# Mutating a nanobody against a Chloroflexota oxidoreductase

The nanobody in this study covers a surface of strands and adjoining loops, where a few hydrophobic side chains lie among many charged and polar ones. That surface belongs to the target, a deazaflavin-dependent oxidoreductase of the nitroreductase family from Chloroflexota.

Target sequence: MASTPSKTMRKVLQAGNGLHVALYRQSSGKFANRIANLPVLLITTFGRKSGKPYTNPVVYIKEGQDFVVSATNGGSDTVPGWYLNLKSRPEAQIEVGQTVYRVQVTITEGEERSRLYEKFKTASSNFVKYEKDTSRVLPVIRLTPINQKEV

Starting binder: QVQLVESGGGVVQPGRSLRLSCAASGFISSIILMGWYRQAPGKQRELVASIFGALGSTNYADSVKGRFTISRDNSKNTMYLQMNSLKPEDTAVYYCATYTYDRRTRPITEHWGQGTQVTVSS

Predicted structure:
């Protein structure tokens, strides 16, 4: 019942995605930089058919120089659109605070996916709940900054 | 400001090839995606091909896969569309487009060229 985000709260969150992105960017990541007490980055992916950019706030963990995100969609059985965009194009741009990275995308599988998802569960019990709430295997994506040489 | 100039359009017979060029000027390092769109008379503009990032990941519309190839020459700040095995249904105005990043007020901005006509007819 009311212990999870209601339909009304989901509508507010969806309608507020643009506001979340704007606040994050305008403050250079000083505000709106956490969801459920976890750090957030902005990921920009490009629509598969339209080619249009879509920017989404996503919680992340660090592993070495990589940023790791999961396409949990709050435990929904529906995958988020940004994940589908990454499947078709293995590069993205992310914003982490004041720093902008272009990243190579690796969709992890098997034991690597599970190992990284366990790190999310250790960081927040919400990820335990998300796993229980859906039958799909929740994707875990490694985002590796690209070292782009100047020409 | 990024500015885009297309060239290479023309009238060709079916089965022939054309190579479109899109020269970019301005703040080239701010470009995160470049692509070609086309618009046939009476139809909506559609994505034809795009290229993203330093690694050059590409995407193609199903209707052009295997016939068209997008590429870029970073030393000349130019993107190309090699169009092979042209068909009458490829007849359209072809537009070069980019998305650039500027974190101030409009952090992702689209830019368009003026278009170049490609006509495939016998």
């Amino acid at each position: 019942m009311a212990s999870t985000p209601s339909k009304t709260m989901r509508k507010v969150l969806q309608a507020g995605n643009g506001l979340h992105v704007a606040l994050y960017r305008q403050s250079s990541g000083k505000f709106a930089n956490r969801i459920a007490n976890l750090p957030v980055l902005l990921i920009t992916t490009f629509g598969r058919k339209s080619g249009k950019p879509y920017t989404n706030p996503v919680v992340y963990i660090k592993e070495g120089q990589d940023f790791v995100v999961s396409a949990t969609n709050g435990g929904s059985d529906t995958v988020p659109g940004w994940y589908l965009n990454l499947k078709s194009r293995p590069e993205a741009q992310i914003e982490v605070g004041q720093t902008v990275y272009r990243v190579q995308v690796t969709i992890t599988e098997g034991e690597e996916r599970s190992r990284l998802y366990e790190k999310f569960k250790t960081a927040s019990s919400n990820f335990v709940k998300y796993e229980k709430d859906t039958s799909r295997v929740l994707p875990v994506i490694r985002l590796t900054p690209i070292n782009q040489k100047e020409v | 400001q990024v500015q885009l100039v297309e060239s290479g359009g023309g009238v060709v017979q079916p089965g022939r090839s054309l190579r479109l060029s899109c020269a970019a000027s301005g703040f080239i390092s701010s470009i995160i995606l470049m692509g070609w769109y086309r618009q046939a008379p009476g139809k909506q503009r559609e994505l034809v091909a795009s290229i993203f990032g330093a690694l050059g990941s590409t995407n193609y519309a199903d209707s052009v896969k295997g016939r068209f190839t997008i590429s870029r020459d970073n030393s000349k700040n130019t993107m190309y569309l090699q169009m092979n095995s042209l068909k009458p249904e490829d007849t359209a105005v072809y537009y070069c487009a980019t998305y650039t990043y500027d974190r101030r007020t409009r952090p992702i901005t689209e830019h368009w060229g003026q278009g170049t006509q490609v006509t495939v007819s016998s």

Every structure and every change in binding described here is computed, and none is measured. Residues are numbered sequentially along each chain, not by an antibody scheme.

Trial 1. Aspartate goes in place of Asn59, a CDR2 residue that only grazes the target's Arg48 and Arg89. The mutation seems to hurt predicted binding and is dropped. Asp59 forms a salt bridge with target Arg89 and a hydrogen bond to Ser88, which may not repay the cost of stripping water from a charged group.

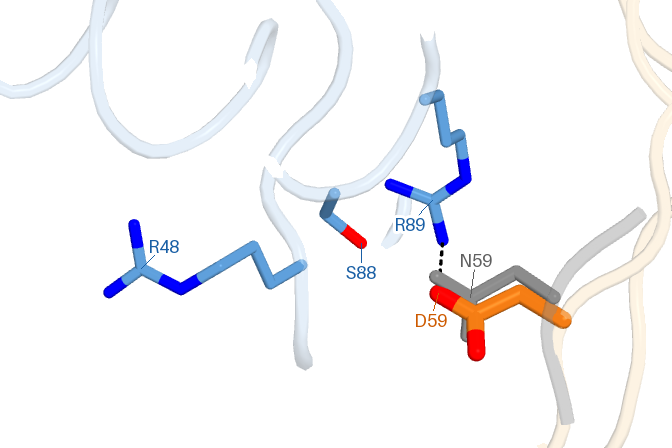
Aspartate (orange) in place of Asn59 (gray), with target Arg48, Ser88 and Arg89 in blue. In every panel, a dashed line is a polar contact in that particular model; a bond that most other predictions lack is treated as absent in the text.

Trial 2. Glutamate goes in place of Pro107, which rests against the target's Arg25 from CDR3. According to the prediction, the binder becomes better at holding the target, and Glu107 is kept. The glutamate makes scant contact with Arg25, while binder Arg106 settles against target Ser28 and binder Arg103 loses a hydrogen bond to the backbone of target Gln98. A freer loop or longer-range charge attraction could be responsible.

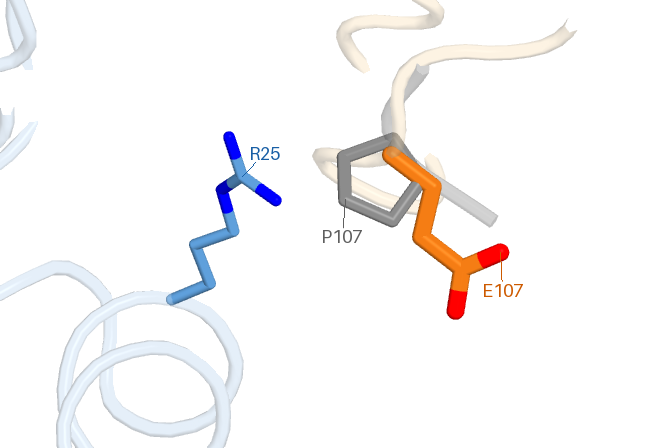
Glutamate in place of Pro107, with target Arg25.

Trial 3. CDR2 takes serine in place of Phe52 and aspartate in place of Gly56. The phenylalanine lies against target Phe46, Arg89, Glu91 and Ala92, and the glycine brushes Glu91. Judged against the best design so far, the pair confers no real change in predicted binding, and neither is kept. Ser52 hydrogen-bonds to target Glu91, and Asp56 finds no lasting partner. New hydrogen bonds from binder Ser57 and Asn59 to target Arg89 and Ser88 may offset the missing ring.

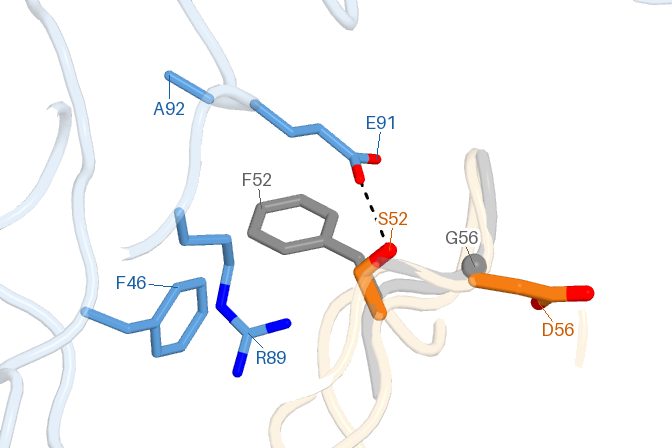
Serine in place of Phe52 and aspartate in place of Gly56, with target Phe46, Arg89, Glu91 and Ala92.

Trial 4. Asparagine goes in place of Phe52, removing the same ring from the patch around target Phe46. The modelled grip is looser than before, so phenylalanine stays. Asn52 engages only target Glu91, and binder Leu55 loses its backbone hydrogen bond to that residue. Here the lost packing seems to go without enough compensation.

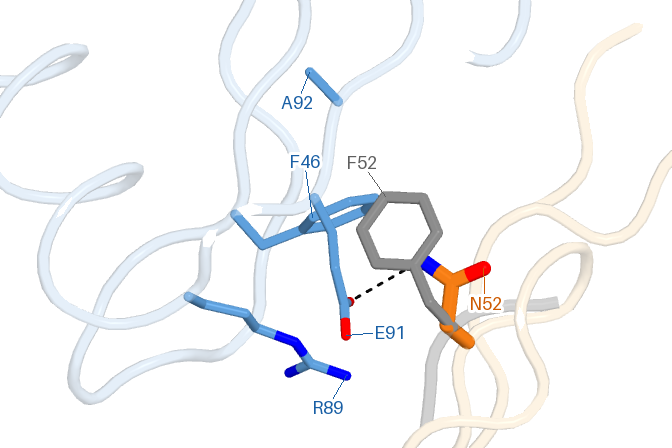
Asparagine in place of Phe52, with target Phe46, Arg89, Glu91 and Ala92.

Trial 5. Tryptophan goes in place of Ser50 in CDR2, and leucine in place of Tyr99 in CDR3. The serine hydrogen-bonds to target Arg89, and the tyrosine leans on target Phe46 and Pro53. The pair seems to hurt predicted binding badly and is discarded. The variant cannot be placed reliably on the target, so its contacts are unknown. Crowding by tryptophan and loss of the tyrosine ring are both plausible causes.

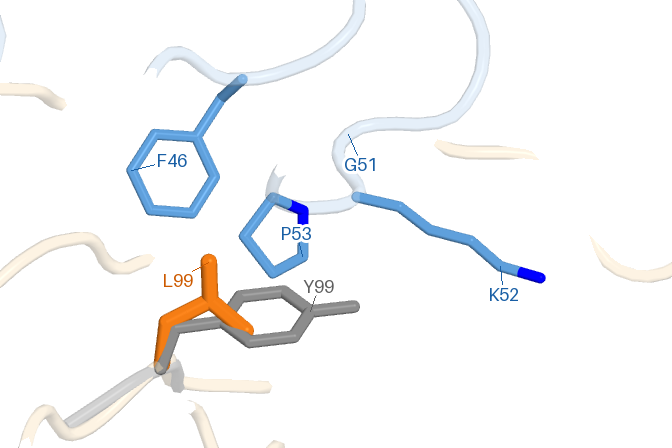
Leucine in place of Tyr99, overlaid on the earlier design's pose, with target Phe46, Gly51, Lys52 and Pro53.

Trial 6. Glycine goes in place of Ser29 in CDR1, and glutamine in place of Arg103 in CDR3. The serine skims target Arg102 and Glu150, while the arginine has no settled partner. The prediction finds the binder no better or worse at holding the target, and both mutations are left behind. Gly29 and Gln103 only brush target Glu150 and Val100 respectively, so probably little is lost or gained.

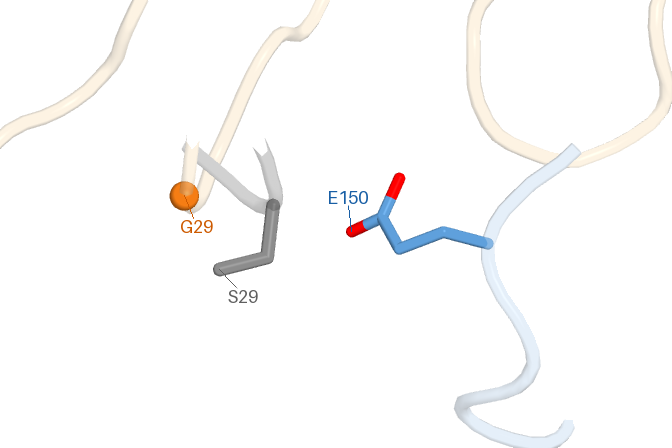
Glycine in place of Ser29, with target Glu150.

Trial 7. Glycine goes in place of Ser30 in CDR1, and phenylalanine in place of Tyr101 in CDR3. The serine hardly reaches target Arg102; the tyrosine lies across target Gln93, Glu95 and Val100 and hydrogen-bonds to Glu95. Against the best design so far, the pair confers improved predicted binding, and both are carried forward. The backbone of Gly30 hydrogen-bonds to Arg102, while Phe101 keeps the ring's packing without the hydroxyl's bond. Glycine's flexibility may let CDR1 turn toward the arginine, though this trial cannot separate the mutations.

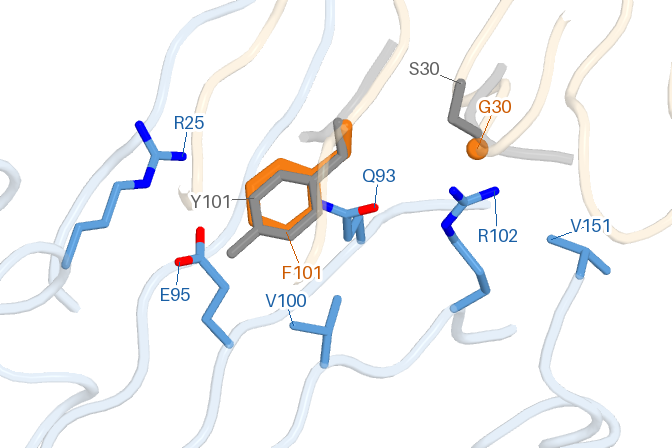
Phenylalanine in place of Tyr101 and glycine in place of Ser30, with target Arg25, Gln93, Glu95, Val100, Arg102 and Val151.

Trial 8. Histidine goes in place of Leu33, which touches target Phe46 from CDR1, and tyrosine in place of Phe101, which covers target Gln93, Glu95 and Val100. The computed grip is looser than before, and the variant is set aside. His33 still meets Phe46 and hydrogen-bonds to target Arg89, and Tyr101 regains its bond to Glu95, but binder Gly30 loses its bond to target Arg102. One possible cost is a polar ring against hydrophobic Phe46.

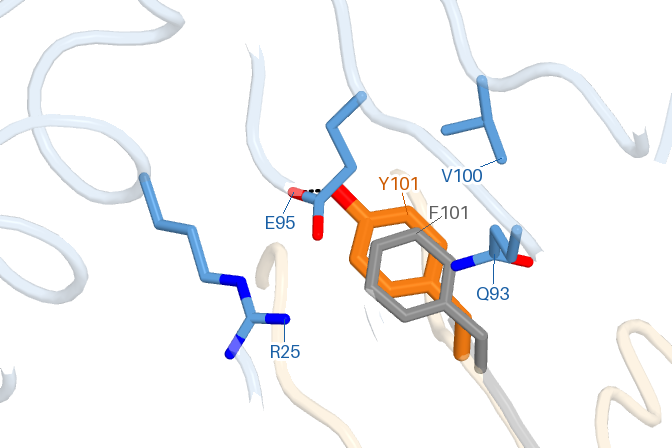
Tyrosine in place of Phe101, with target Arg25, Gln93, Glu95 and Val100.

Trial 9. Threonine goes in place of Ile28 in CDR1, and tyrosine in place of Thr109 in CDR3. Neither old residue touches the target consistently. The pair seems not to matter for predicted binding and is not kept. The binder shifts its position, and Tyr109 reaches target Met9 and Lys11 while Thr28 remains free. Contacts lost by binder Asn59 and Arg103 may cancel the gain.

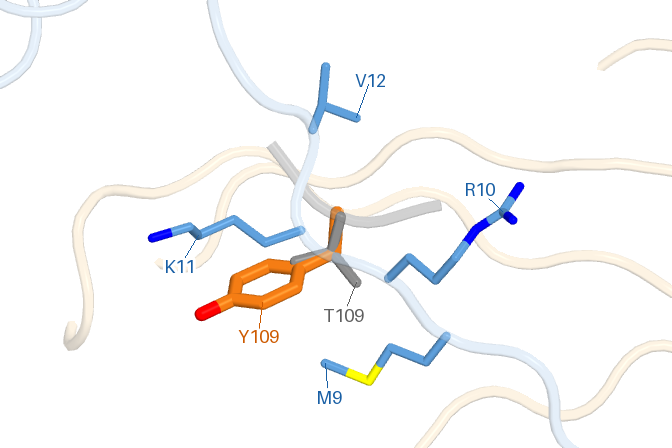
Tyrosine in place of Thr109, with the old binder overlaid on the new pose beside target Met9, Arg10, Lys11 and Val12.

Trial 10. Threonine again goes in place of the unengaged Ile28, now with serine in place of Gly30, whose backbone bonds to target Arg102. According to the prediction, the binder is worse at holding the target, so both mutations are dropped. Thr28 still has no partner, and Ser30 merely grazes Arg102. Since Thr28 is tolerated in trial 9, losing the glycine is the likelier cause.

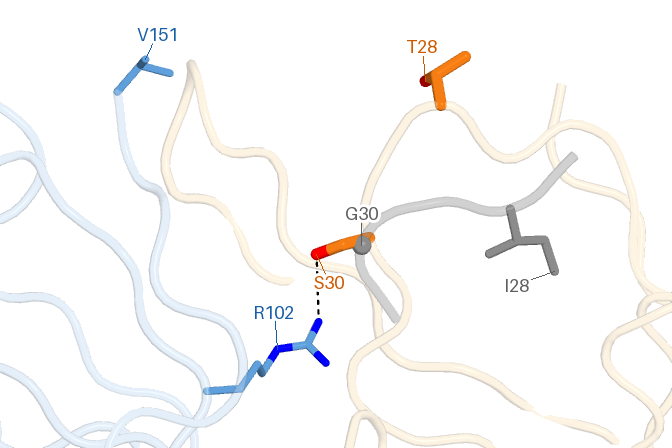
Serine in place of Gly30 and threonine in place of Ile28, with target Arg102 and Val151.

Trial 11. Valine goes in place of Ile31 in CDR1, and tryptophan in place of Arg106 in CDR3. The isoleucine's backbone hydrogen-bonds to target Arg102. On the target, the arginine forms a salt bridge with Glu95, lies against Arg25 and Gln98, and hydrogen-bonds to the backbone of Gly97 and Gln98. Compared with the best design so far, the pair confers greatly diminished predicted binding and is rejected. No trustworthy model of the complex emerges. Tryptophan cannot reproduce arginine's charged network, which makes it the stronger suspect, although valine is not cleared.

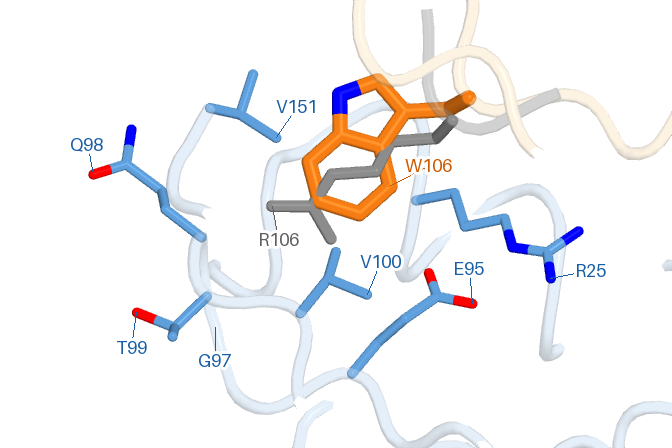
Tryptophan in place of Arg106, with target Arg25, Glu95, Gly97, Gln98 and nearby residues.

Trial 12. Lysine goes in place of Arg103, which now rests on target Val100 and hydrogen-bonds to its backbone. The predicted grip is no tighter or looser than before, and arginine stays. Lys103 keeps the packing without the hydrogen bond, suggesting that the bond contributes little.

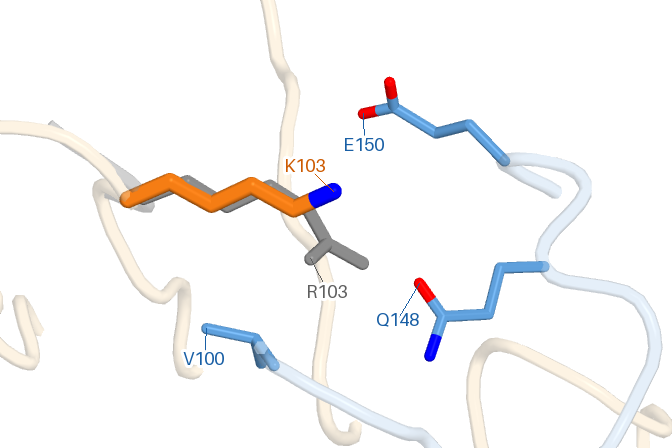
Lysine in place of Arg103, with target Val100, Gln148 and Glu150.

Trial 13. Proline goes in place of Phe52, which contacts target Phe46, Arg89 and Glu91, together with lysine in place of Arg103, beside target Val100. The pair seems to hurt modelled binding severely and is discarded. Pro52 touches only Glu91, and binder Gly30, Ile32 and Ala54 lose contacts, although Lys103 adds a salt bridge to target Glu150. Because lysine alone is neutral, proline probably does the damage by removing the aromatic ring and constraining the CDR2 backbone.

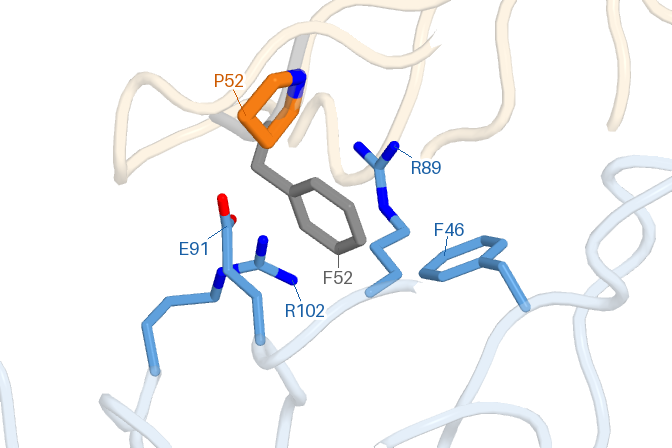
Proline in place of Phe52, with target Phe46, Arg89, Glu91 and Arg102.

Trial 14. Leucine goes in place of Ile32 in CDR1, and proline in place of Gly53 in CDR2. The isoleucine sits against target Phe46 and Gln93, and the glycine skims target Arg102. The prediction has the binder better at holding the target, and both mutations are kept. Leu32 retains the old partners and also reaches Arg102, binder Leu33 gains contact with target Gly51 and Arg89, and Pro53 makes no lasting contact. Leucine's shape may fit better, proline may steady the loop, or both.

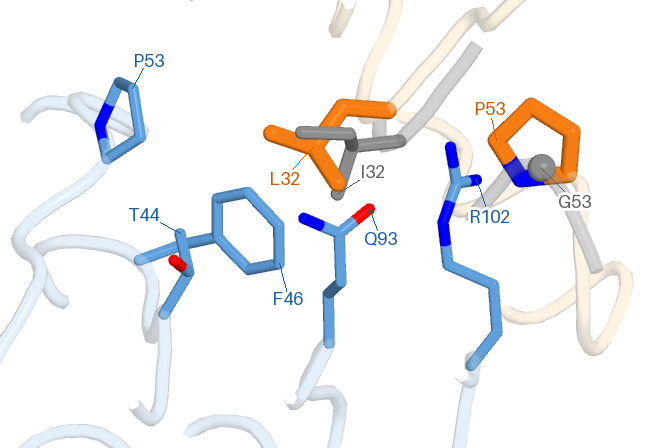
Leucine in place of Ile32 and proline in place of Gly53, with target Thr44, Phe46, Pro53, Gln93 and Arg102.

Trial 15. Tyrosine goes in place of Phe101, this time alone, over target Gln93, Glu95 and Val100. Judged against the best design so far, it confers essentially no change in predicted binding, so phenylalanine remains. Tyr101 keeps the packing and hydrogen-bonds to Glu95, perhaps just trading away a bond to water. This suggests that the outcomes of trials 7 and 8 owe more to binder positions 30 and 33.

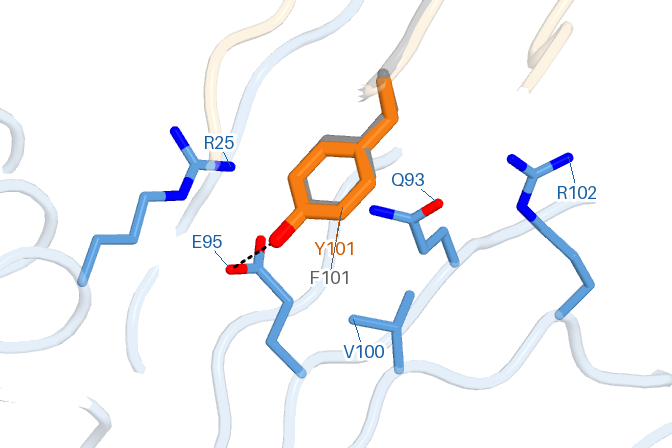
Tyrosine in place of Phe101, with target Arg25, Gln93, Glu95, Val100 and Arg102.

Trial 16. CDR1 takes tryptophan in place of Ile31, whose backbone bonds to target Arg102, and glutamate in place of Leu33, which nestles against target Phe46, Gly51 and Arg89. The expected grip is looser than before, and neither mutation is kept. Trp31 preserves the backbone bond and reaches target Val151, but Glu33 touches only Phe46. As with histidine, a polar side chain may suit this spot poorly, though neither is tested alone.

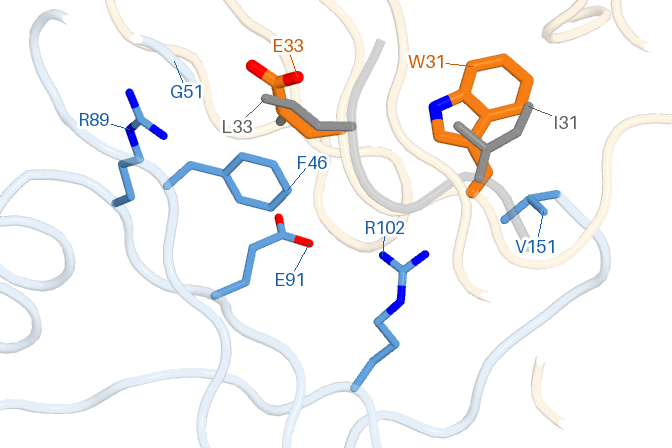
Glutamate in place of Leu33 and tryptophan in place of Ile31, with target Phe46, Gly51, Arg89, Glu91, Arg102 and Val151.

The best design overall comes from trial 14 and carries Gly30, Leu32, Pro53, Phe101 and Glu107. It is predicted to bind far better than the starting nanobody, and its interface is modelled with confidence.

Final binder: QVQLVESGGGVVQPGRSLRLSCAASGFISGILLMGWYRQAPGKQRELVASIFPALGSTNYADSVKGRFTISRDNSKNTMYLQMNSLKPEDTAVYYCATYTFDRRTREITEHWGQGTQVTVSS

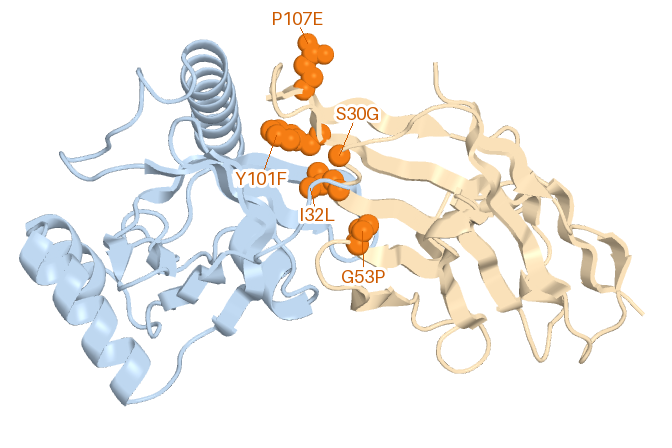
The final complex, with the target pale blue, the binder pale orange and the side chains that differ from the start as orange spheres.

The predictions favor a binder that surrounds target Phe46 with hydrophobic side chains, here Leu32, Leu33 and Phe52. CDR3 adds Tyr99 on target Pro53 and an aromatic ring at position 101, either phenylalanine or tyrosine, across target Gln93, Glu95 and Val100. Polar anchors flank this packing: binder Arg106 pairs with target Glu95, the small Ser50 bonds to target Arg89, and the backbone of binder Ile31 bonds to target Arg102. The favored designs also carry Gly30, Pro53 and Glu107, which have no firm contacts in the final model and may act through loop shape. Binder position 103 appears tolerant.

The predictions argue against proline or asparagine at binder position 52 and aspartate at 59. With less certainty, because the mutations come in pairs, they also disfavor polar residues at 33 and tryptophan at 50 or 106. On this surface, an added hydrogen bond or salt bridge is not enough by itself to improve predicted binding.